# Designing a nanobody against a T9SS type A sorting domain

The target, a T9SS type A sorting domain-containing protein from the Bacteroidota/Chlorobiota group: MRICCGQNPSPLSIYPNPADDAITVRGMEPGTVYHVVDILGQVVRTLLPDTPELKFSLMDLPPGVYTLVSPQHRTQFIRR

The starting nanobody, numbered sequentially along the chain: EVQLVESGGGLVQAGGSLRLSCVASGIISSISPIAWYRQPPGNERDWVATITDESLVRADSVKGRFTVSRDNAKNTLYLQMNSLEPEDTATYYCWDLRRQIWGQGTLVTVSS

Predicted starting complex, target first:
């Protein structure tokens, strides 16, 4: 069983990936700040979710690789 | 290889001010985002502020009272805390967003 391996806190679930206009993130910790950073290390978004799930627009971001970061979570996604 | 060291914590009366420092070995360069977090006794770490080359973002609870500045010549970030309240009592930490490294923390105690 996957749970028996000590992986209770799931990684963030991000979809679609690659993404076009928008992205949905699940498994966020409510009340925790998340930052989206580009490959140069610039913070392009700051997210303060009220719920474990958040959808946000990517329309103002250029195509590329981005990382969603908090002290507990780090995951990459691709904006097409 | 990369280290963050916080300093400047101590005991201060409510309404007072304190300036914390975060010294980094080469990672406070213009492209490395750094954040301040704080952990009140018995609680989880809360975000305080993030500074990049281009912007400063602060939690609503500290906006107007706390600010962040950078001295690149010394690889040092400063957290200026004014109008301190007992609820600001916490251990304050720097965190490098890209490298995900923490400093050891510096304790701030605000007495009423």
């Amino acid at each position: 069983m996957r749970i028996c391996c000590g992986q209770n806190p799931s990684p963030l679930s991000i979809y679609p990936n690659p993404a076009d206009d928008a992205i949905t993130v699940r498994g966020m910790e409510p009340g925790t700040v998340y930052h989206v950073v580009d490959i140069l290390g610039q913070v392009v978004r700051t997210l303060l979710p009220d719920t474990p799930e958040l959808k946000f627009s990517l329309m103002d971001l250029p195509p590329g690789v981005y990382t969603l970061v908090s002290p507990q979570h780090r995951t990459q996604f691709i904006r097409r | 290889e990369v280290q963050l060291v916080e300093s400047g914590g101590g005991l201060v009366q409510a309404g007072g001010s304190l300036r914390l420092s975060c010294v980094a070995s080469g990672i406070i360069s213009s492209i490395s985002p750094i954040a301040w977090y704080r952990q009140p006794p018995g609680n989880e770490r809360d975000w305080v502020a993030t500074i990049t080359d281009e912007s400063l973002v602060r939690a609503d609870s500290v906006k107007g009272r706390f600010t962040v500045s950078r001295d690149n010549a010394k690889n040092t970030l400063y957290l200026q805390m004014n109008s301190l309240e007992p609820e600001d009592t916490a251990t304050y930490y720097c965190w490098d967003l890209r490298r995900q490294i923490w400093g050891q923390g510096t304790l701030v105690t605000v007495s009423s």

All structures and binding outcomes here are computed, and none is measured.

## 1. E54P+L97D

E54P+L97D is predicted to bind far worse than the starting design, our first template. In the template, Glu54 in CDR2 only grazes the target's Gln42, while Leu97 in CDR3 rests against the target's His35. Aspartate puts a charge at a nonpolar contact, and proline restricts the backbone. Either could be responsible, and the variant has no reliable pose to inspect.

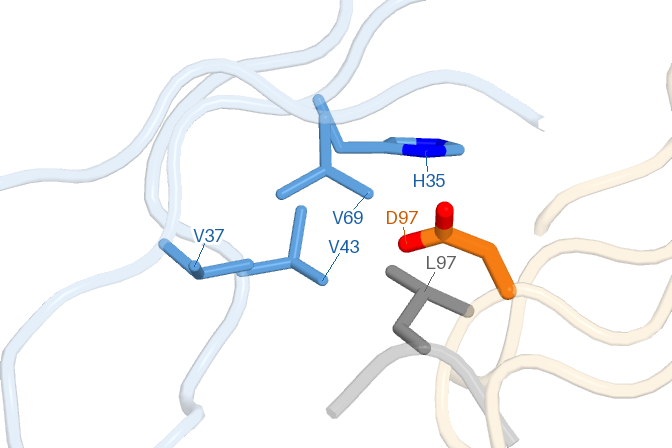
L97D near target His35, Val37 and Val69, with the old side chain gray, the new one orange and target residues blue. Throughout, dashed lines are the polar contacts of just the one model drawn; the description keeps to bonds found in a majority of the models.

## 2. L97E+R98L

A large predicted loss follows L97E+R98L. Glutamate replaces the leucine lying against target His35, and leucine replaces a CDR3 arginine that just brushes target Leu40 and Gly41. The model cannot place this variant with confidence. Burying a carboxylate at position 97 may be costly, but the pair does not let us judge either mutation separately.

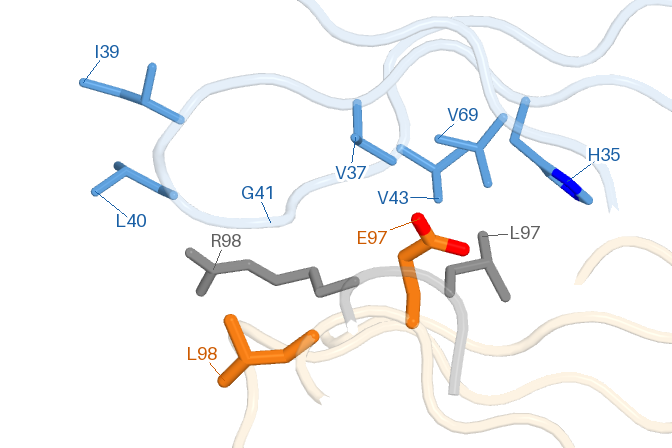
L97E+R98L laid onto the template's pose, near target His35, Val37, Leu40 and Gly41.

## 3. T50H+T52Y

T50H+T52Y is expected to reduce affinity sharply. Both threonines belong to CDR2: Thr50 touches and hydrogen-bonds to target His35, and Thr52 sits against target Val43. Rings need much more room than threonine, so crowding is plausible, although no dependable complex emerges to confirm it.

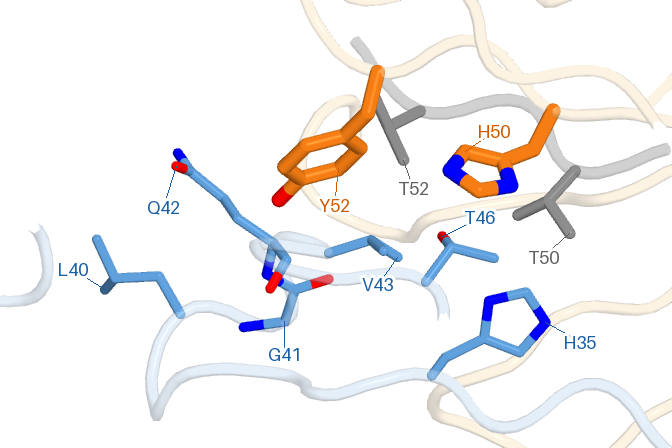
T50H+T52Y beside target His35, Gln42 and Val43.

## 4. W95S

With W95S alone, predicted binding is greatly reduced. Trp95 in CDR3 covers target Val69, Ser70 and Pro71, and with serine the binder's placement becomes uncertain. A small hydroxyl side chain probably cannot replace the broad nonpolar face of the indole.

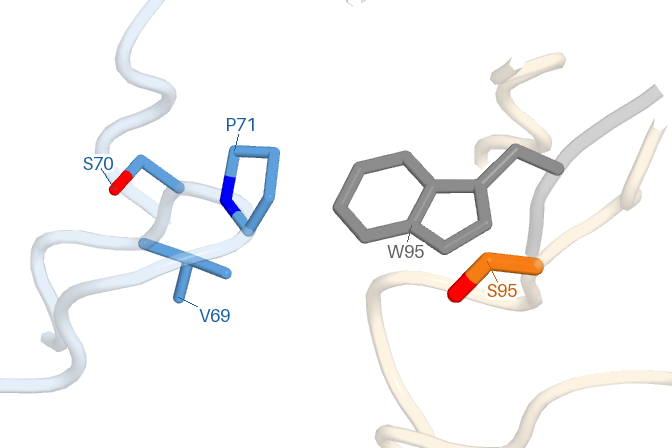
W95S next to target Val69, Ser70 and Pro71.

## 5. L97N+Q100R

L97N+Q100R comes out far behind in the prediction. Asparagine makes the binder's contact with target His35 polar. Gln100 in CDR3 touches and hydrogen-bonds to target Arg74, so an arginine here would bring two positive charges together. Both are reasonable suspects, but neither is isolated and the pose is unresolved.

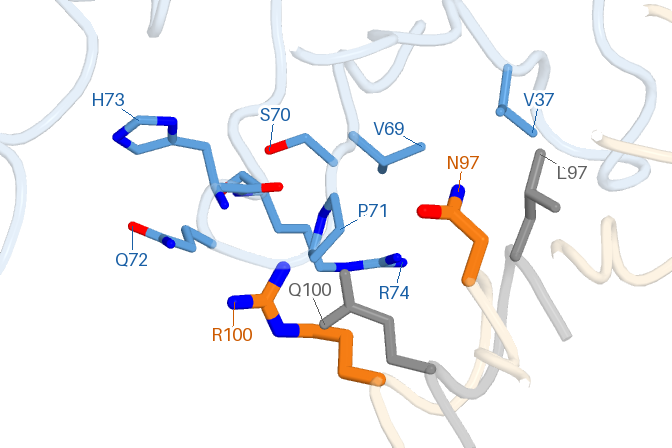
L97N+Q100R among target Val37, Val69, Ser70 and Arg74.

## 6. W95I

W95I is predicted to bind much worse, and it yields no trustworthy pose. Isoleucine is hydrophobic, but it is branched and smaller than the tryptophan that spans target Val69, Ser70 and Pro71. Together with the serine result, this suggests that shape matters as well as hydrophobicity. Flat aromatic rings often stack well against proline.

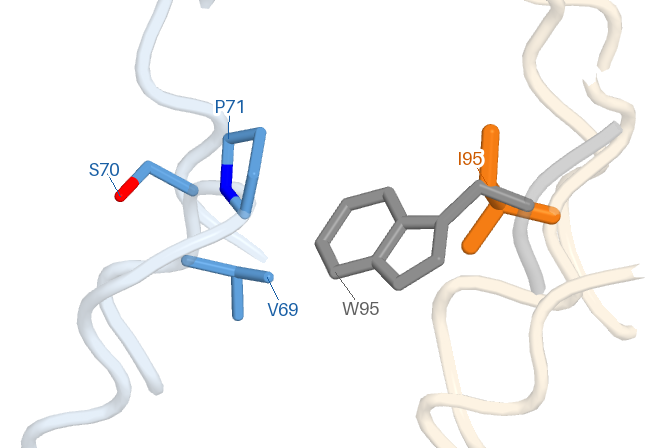
W95I facing target Val69, Ser70 and Pro71.

## 7. V57M+W95Y

V57M+W95Y gives a predicted loss, though a milder one than the preceding variants. Methionine lengthens a CDR2 side chain that only skims target Thr46, while tyrosine keeps a ring for target Pro71 and adds a hydroxyl. The complex is again uncertain. An aromatic residue at position 95 evidently does not guarantee a good fit, although Met57 may account for the loss.

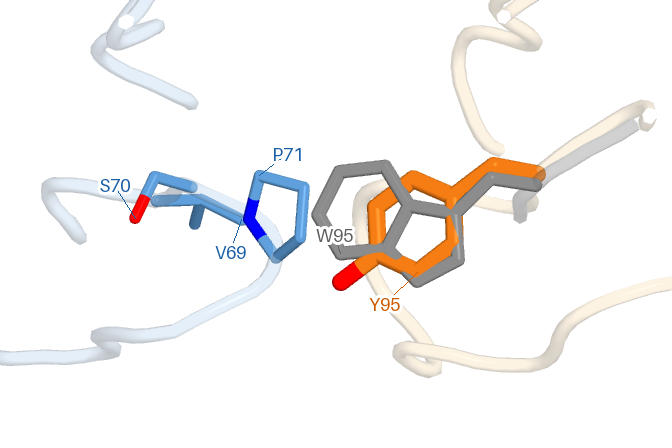
W95Y alongside target Val69, Ser70 and Pro71.

## 8. T50D+L97F

Predicted binding falls steeply with T50D+L97F. Both original side chains meet target His35, and Thr50 also hydrogen-bonds to it. Adding a charge and a bulky ring around the same histidine may disturb a close fit. Without a credible pose, that remains an inference.

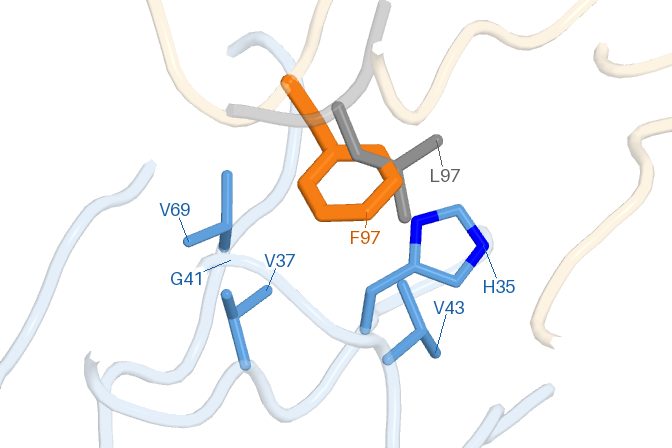
L97F near target His35, Val37, Val43 and Val69.

## 9. V57R

V57R is expected to reduce affinity. Val57 makes only a marginal contact with target Thr46, yet the arginine variant has no well-defined placement. Losing so small a contact hardly explains this, so the length or charge of arginine may be the difficulty.

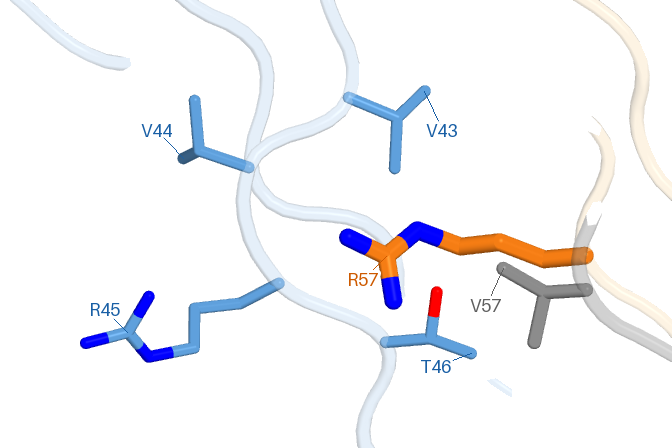
V57R beside target Val44, Arg45 and Thr46.

## 10. T50M+E54S

T50M+E54S is predicted to bind far worse. Methionine is longer than Thr50 and cannot reproduce its hydrogen bond to target His35. Serine shortens a side chain that scarcely reaches target Gln42. No convincing complex forms in the model, but the repeated losses with larger residues at position 50 suggest limited space. The starting design remains the template.

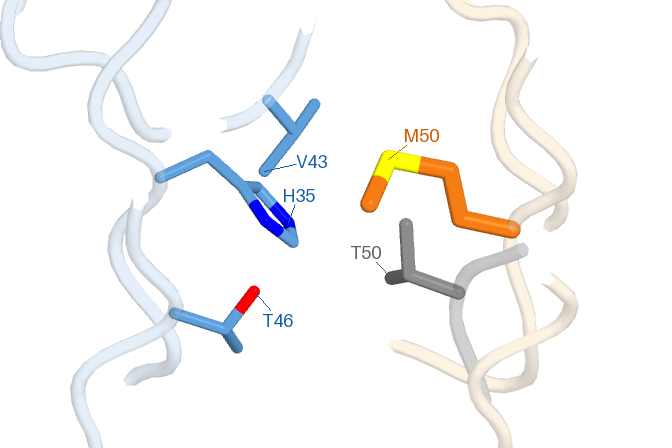
T50M near target His35, Val43 and Thr46.

## 11. E54S+W95F

E54S+W95F is expected to enhance affinity greatly, and it becomes the template. Ser54 hydrogen-bonds to target Gln42, which glutamate only grazed. Phe95 keeps the contact with target Pro71 but gives up those with Val69 and Ser70.

Other binder residues adjust. Thr52 now touches and hydrogen-bonds to target Gln42, Pro33 reaches target Val37, and Trp47 leaves target Leu48. The smaller side chains may let the surfaces settle together better, but neither mutation can take sole credit.

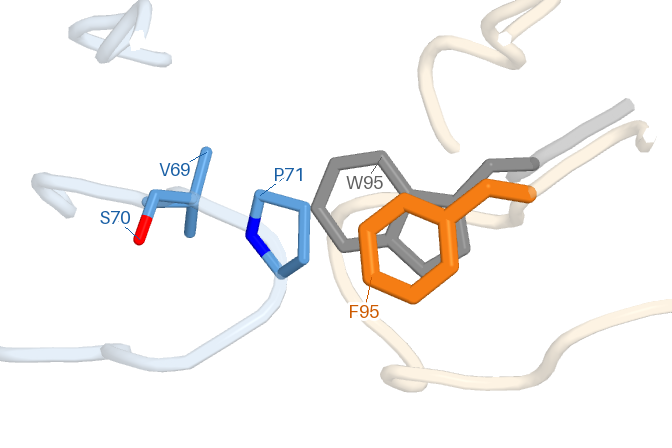
W95F with target Val69, Ser70 and Pro71.

## 12. V57D

On the new template, V57D brings a large predicted loss. Asp57 forms a hydrogen bond to target Thr46, which valine hardly reached, so the contacts do not explain the result. In general, a new hydrogen bond need not repay the cost of stripping water from a charged group.

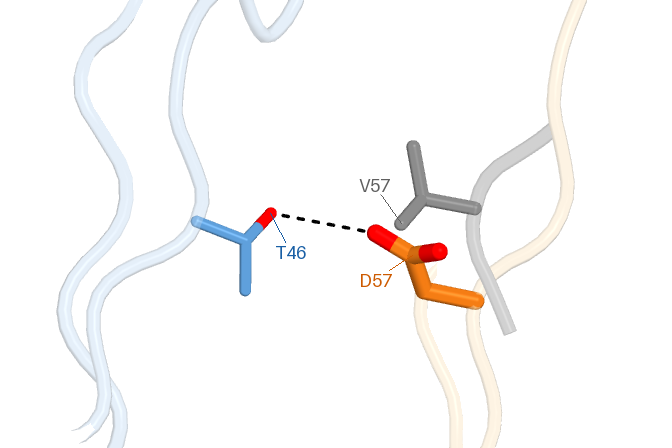
V57D next to target Thr46.

## 13. P33S+F95W

P33S+F95W comes out well behind in the prediction, a large loss. Pro33 in CDR1 lies against target Val37 and Val43, whereas serine makes no lasting contact. The restored Trp95 touches target Ser70 and Pro71, but binder Leu97 loses target Val69. Removing proline's nonpolar contact is a likely cost, though the larger ring may contribute too.

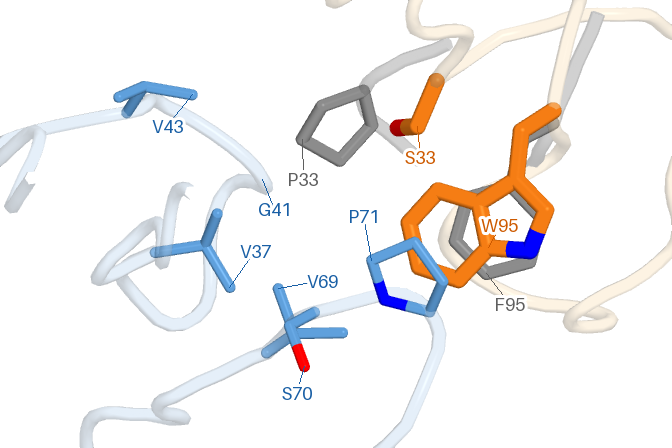
P33S+F95W near target Val37, Val43, Ser70 and Pro71.

## 14. T50V+V57D

Predicted binding is improved by T50V+V57D, and both mutations enter the template. Valine is about the size of threonine, with a methyl in place of the hydroxyl. Val50 gives up the hydrogen bond to target His35 but keeps touching it and also reaches target Val43. Framework Trp47 now supplies a hydrogen bond to that histidine.

Asp57 both rests against and hydrogen-bonds to target Thr46. At target Gln42, the binder's Thr52 and Ser54 let go while Asp53 makes contact.

This design differs from variant 12 only by T50V, so valine makes the difference when Asp57 is present, perhaps by fitting the nonpolar surface better. Whether Asp57 itself helps is unknown.

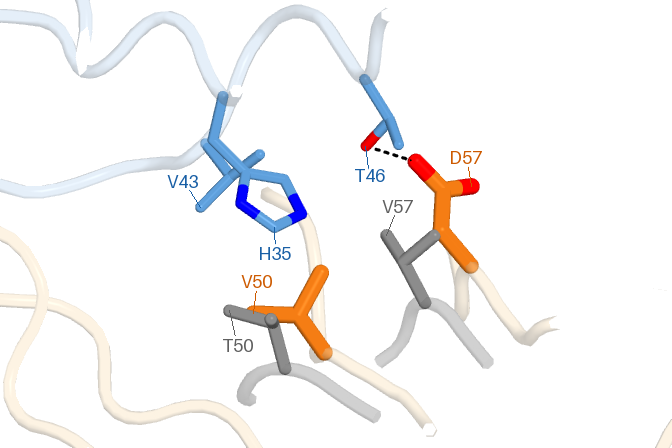
T50V+V57D beside target His35, Val43 and Thr46.

## 15. R98L

R98L gives a predicted gain and is carried forward. In the current template, Arg98 touches target Val37 and its backbone hydrogen-bonds to target Arg74. Leucine preserves both interactions and also reaches target Thr67. A nonpolar side chain probably suits this surface better than a charged one. The same mutation appeared in variant 2, where Glu97 or the different template may have masked its benefit.

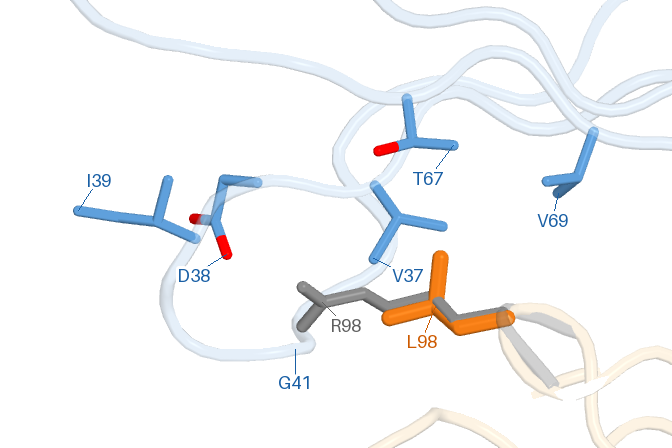
R98L near target Val37, Thr67 and Val69.

## 16. L97I+L98V

L97I+L98V is predicted to bind far worse, so the template stays. Ile97 still meets target His35 and Val69. The shorter Val98 keeps target Val37 and the backbone hydrogen bond to target Arg74, but no longer reaches Thr67.

Elsewhere, binder Trp47 loses its hydrogen bond to target His35, Asp57 no longer nestles against target Thr46, and Gln100 loses its close contact with target Arg74. Binder Thr52 and Ser54 regain hydrogen bonds to target Gln42, evidently without compensating. Both new side chains branch next to the backbone, which may shift CDR3 and the whole interface with it.

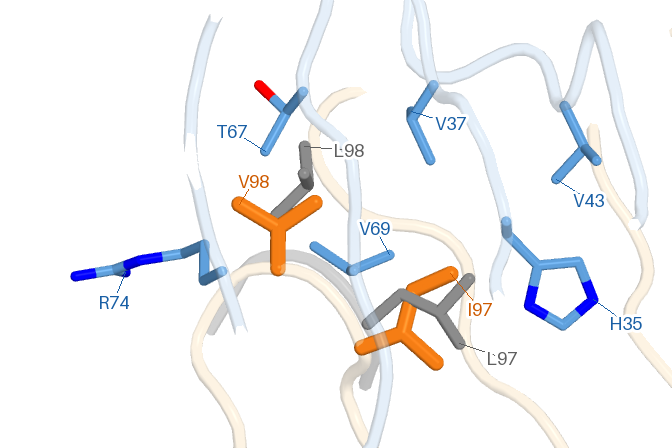
L97I+L98V among target His35, Val37, Thr67, Val69 and Arg74.

## What this target wants

The best design is variant 15, which carries T50V+E54S+V57D+W95F+R98L. It is predicted to bind far better than the start, with a confidently modelled interface.

Its sequence: EVQLVESGGGLVQAGGSLRLSCVASGIISSISPIAWYRQPPGNERDWVAVITDSSLDRADSVKGRFTVSRDNAKNTLYLQMNSLEPEDTATYYCFDLLRQIWGQGTLVTVSS

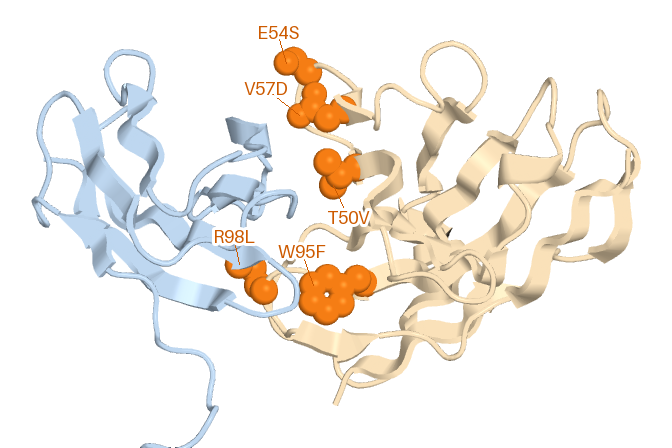
The final complex, with the target pale blue, the binder pale orange and side chains that differ from the start shown as orange spheres.

The predictions favor close nonpolar cover of the target's strands. Binder Leu97 meets target His35 and Val69, and Leu98 meets target Val37 and Thr67. Compact residues serve around target Val43, namely binder Pro33, Val50 and Thr52. Target Pro71 is met by the aromatic rings of binder Phe95, Tyr37 and Trp102, although the two framework residues were never varied.

Polar contacts complete the modelled interface. Binder Trp47 hydrogen-bonds to target His35, Gln100 to the backbone of target Ser70, and the Leu98 backbone to target Arg74. Asp57 bonds to target Thr46 but is favored only in combination with Val50. Ser54 arrives with Phe95, and its own contribution is unsettled.

On the binder, the predictions disfavor serine or isoleucine at 95, arginine at 57, and the Ile97 and Val98 pair. With less certainty, because these mutations came in pairs, they also disfavor polar or charged residues at 97, large or charged residues at 50, bulk at 52, arginine at 100 and loss of Pro33. Overall, they favor side chains that fit the surface closely, and an added hydrogen bond is no assurance of a predicted gain.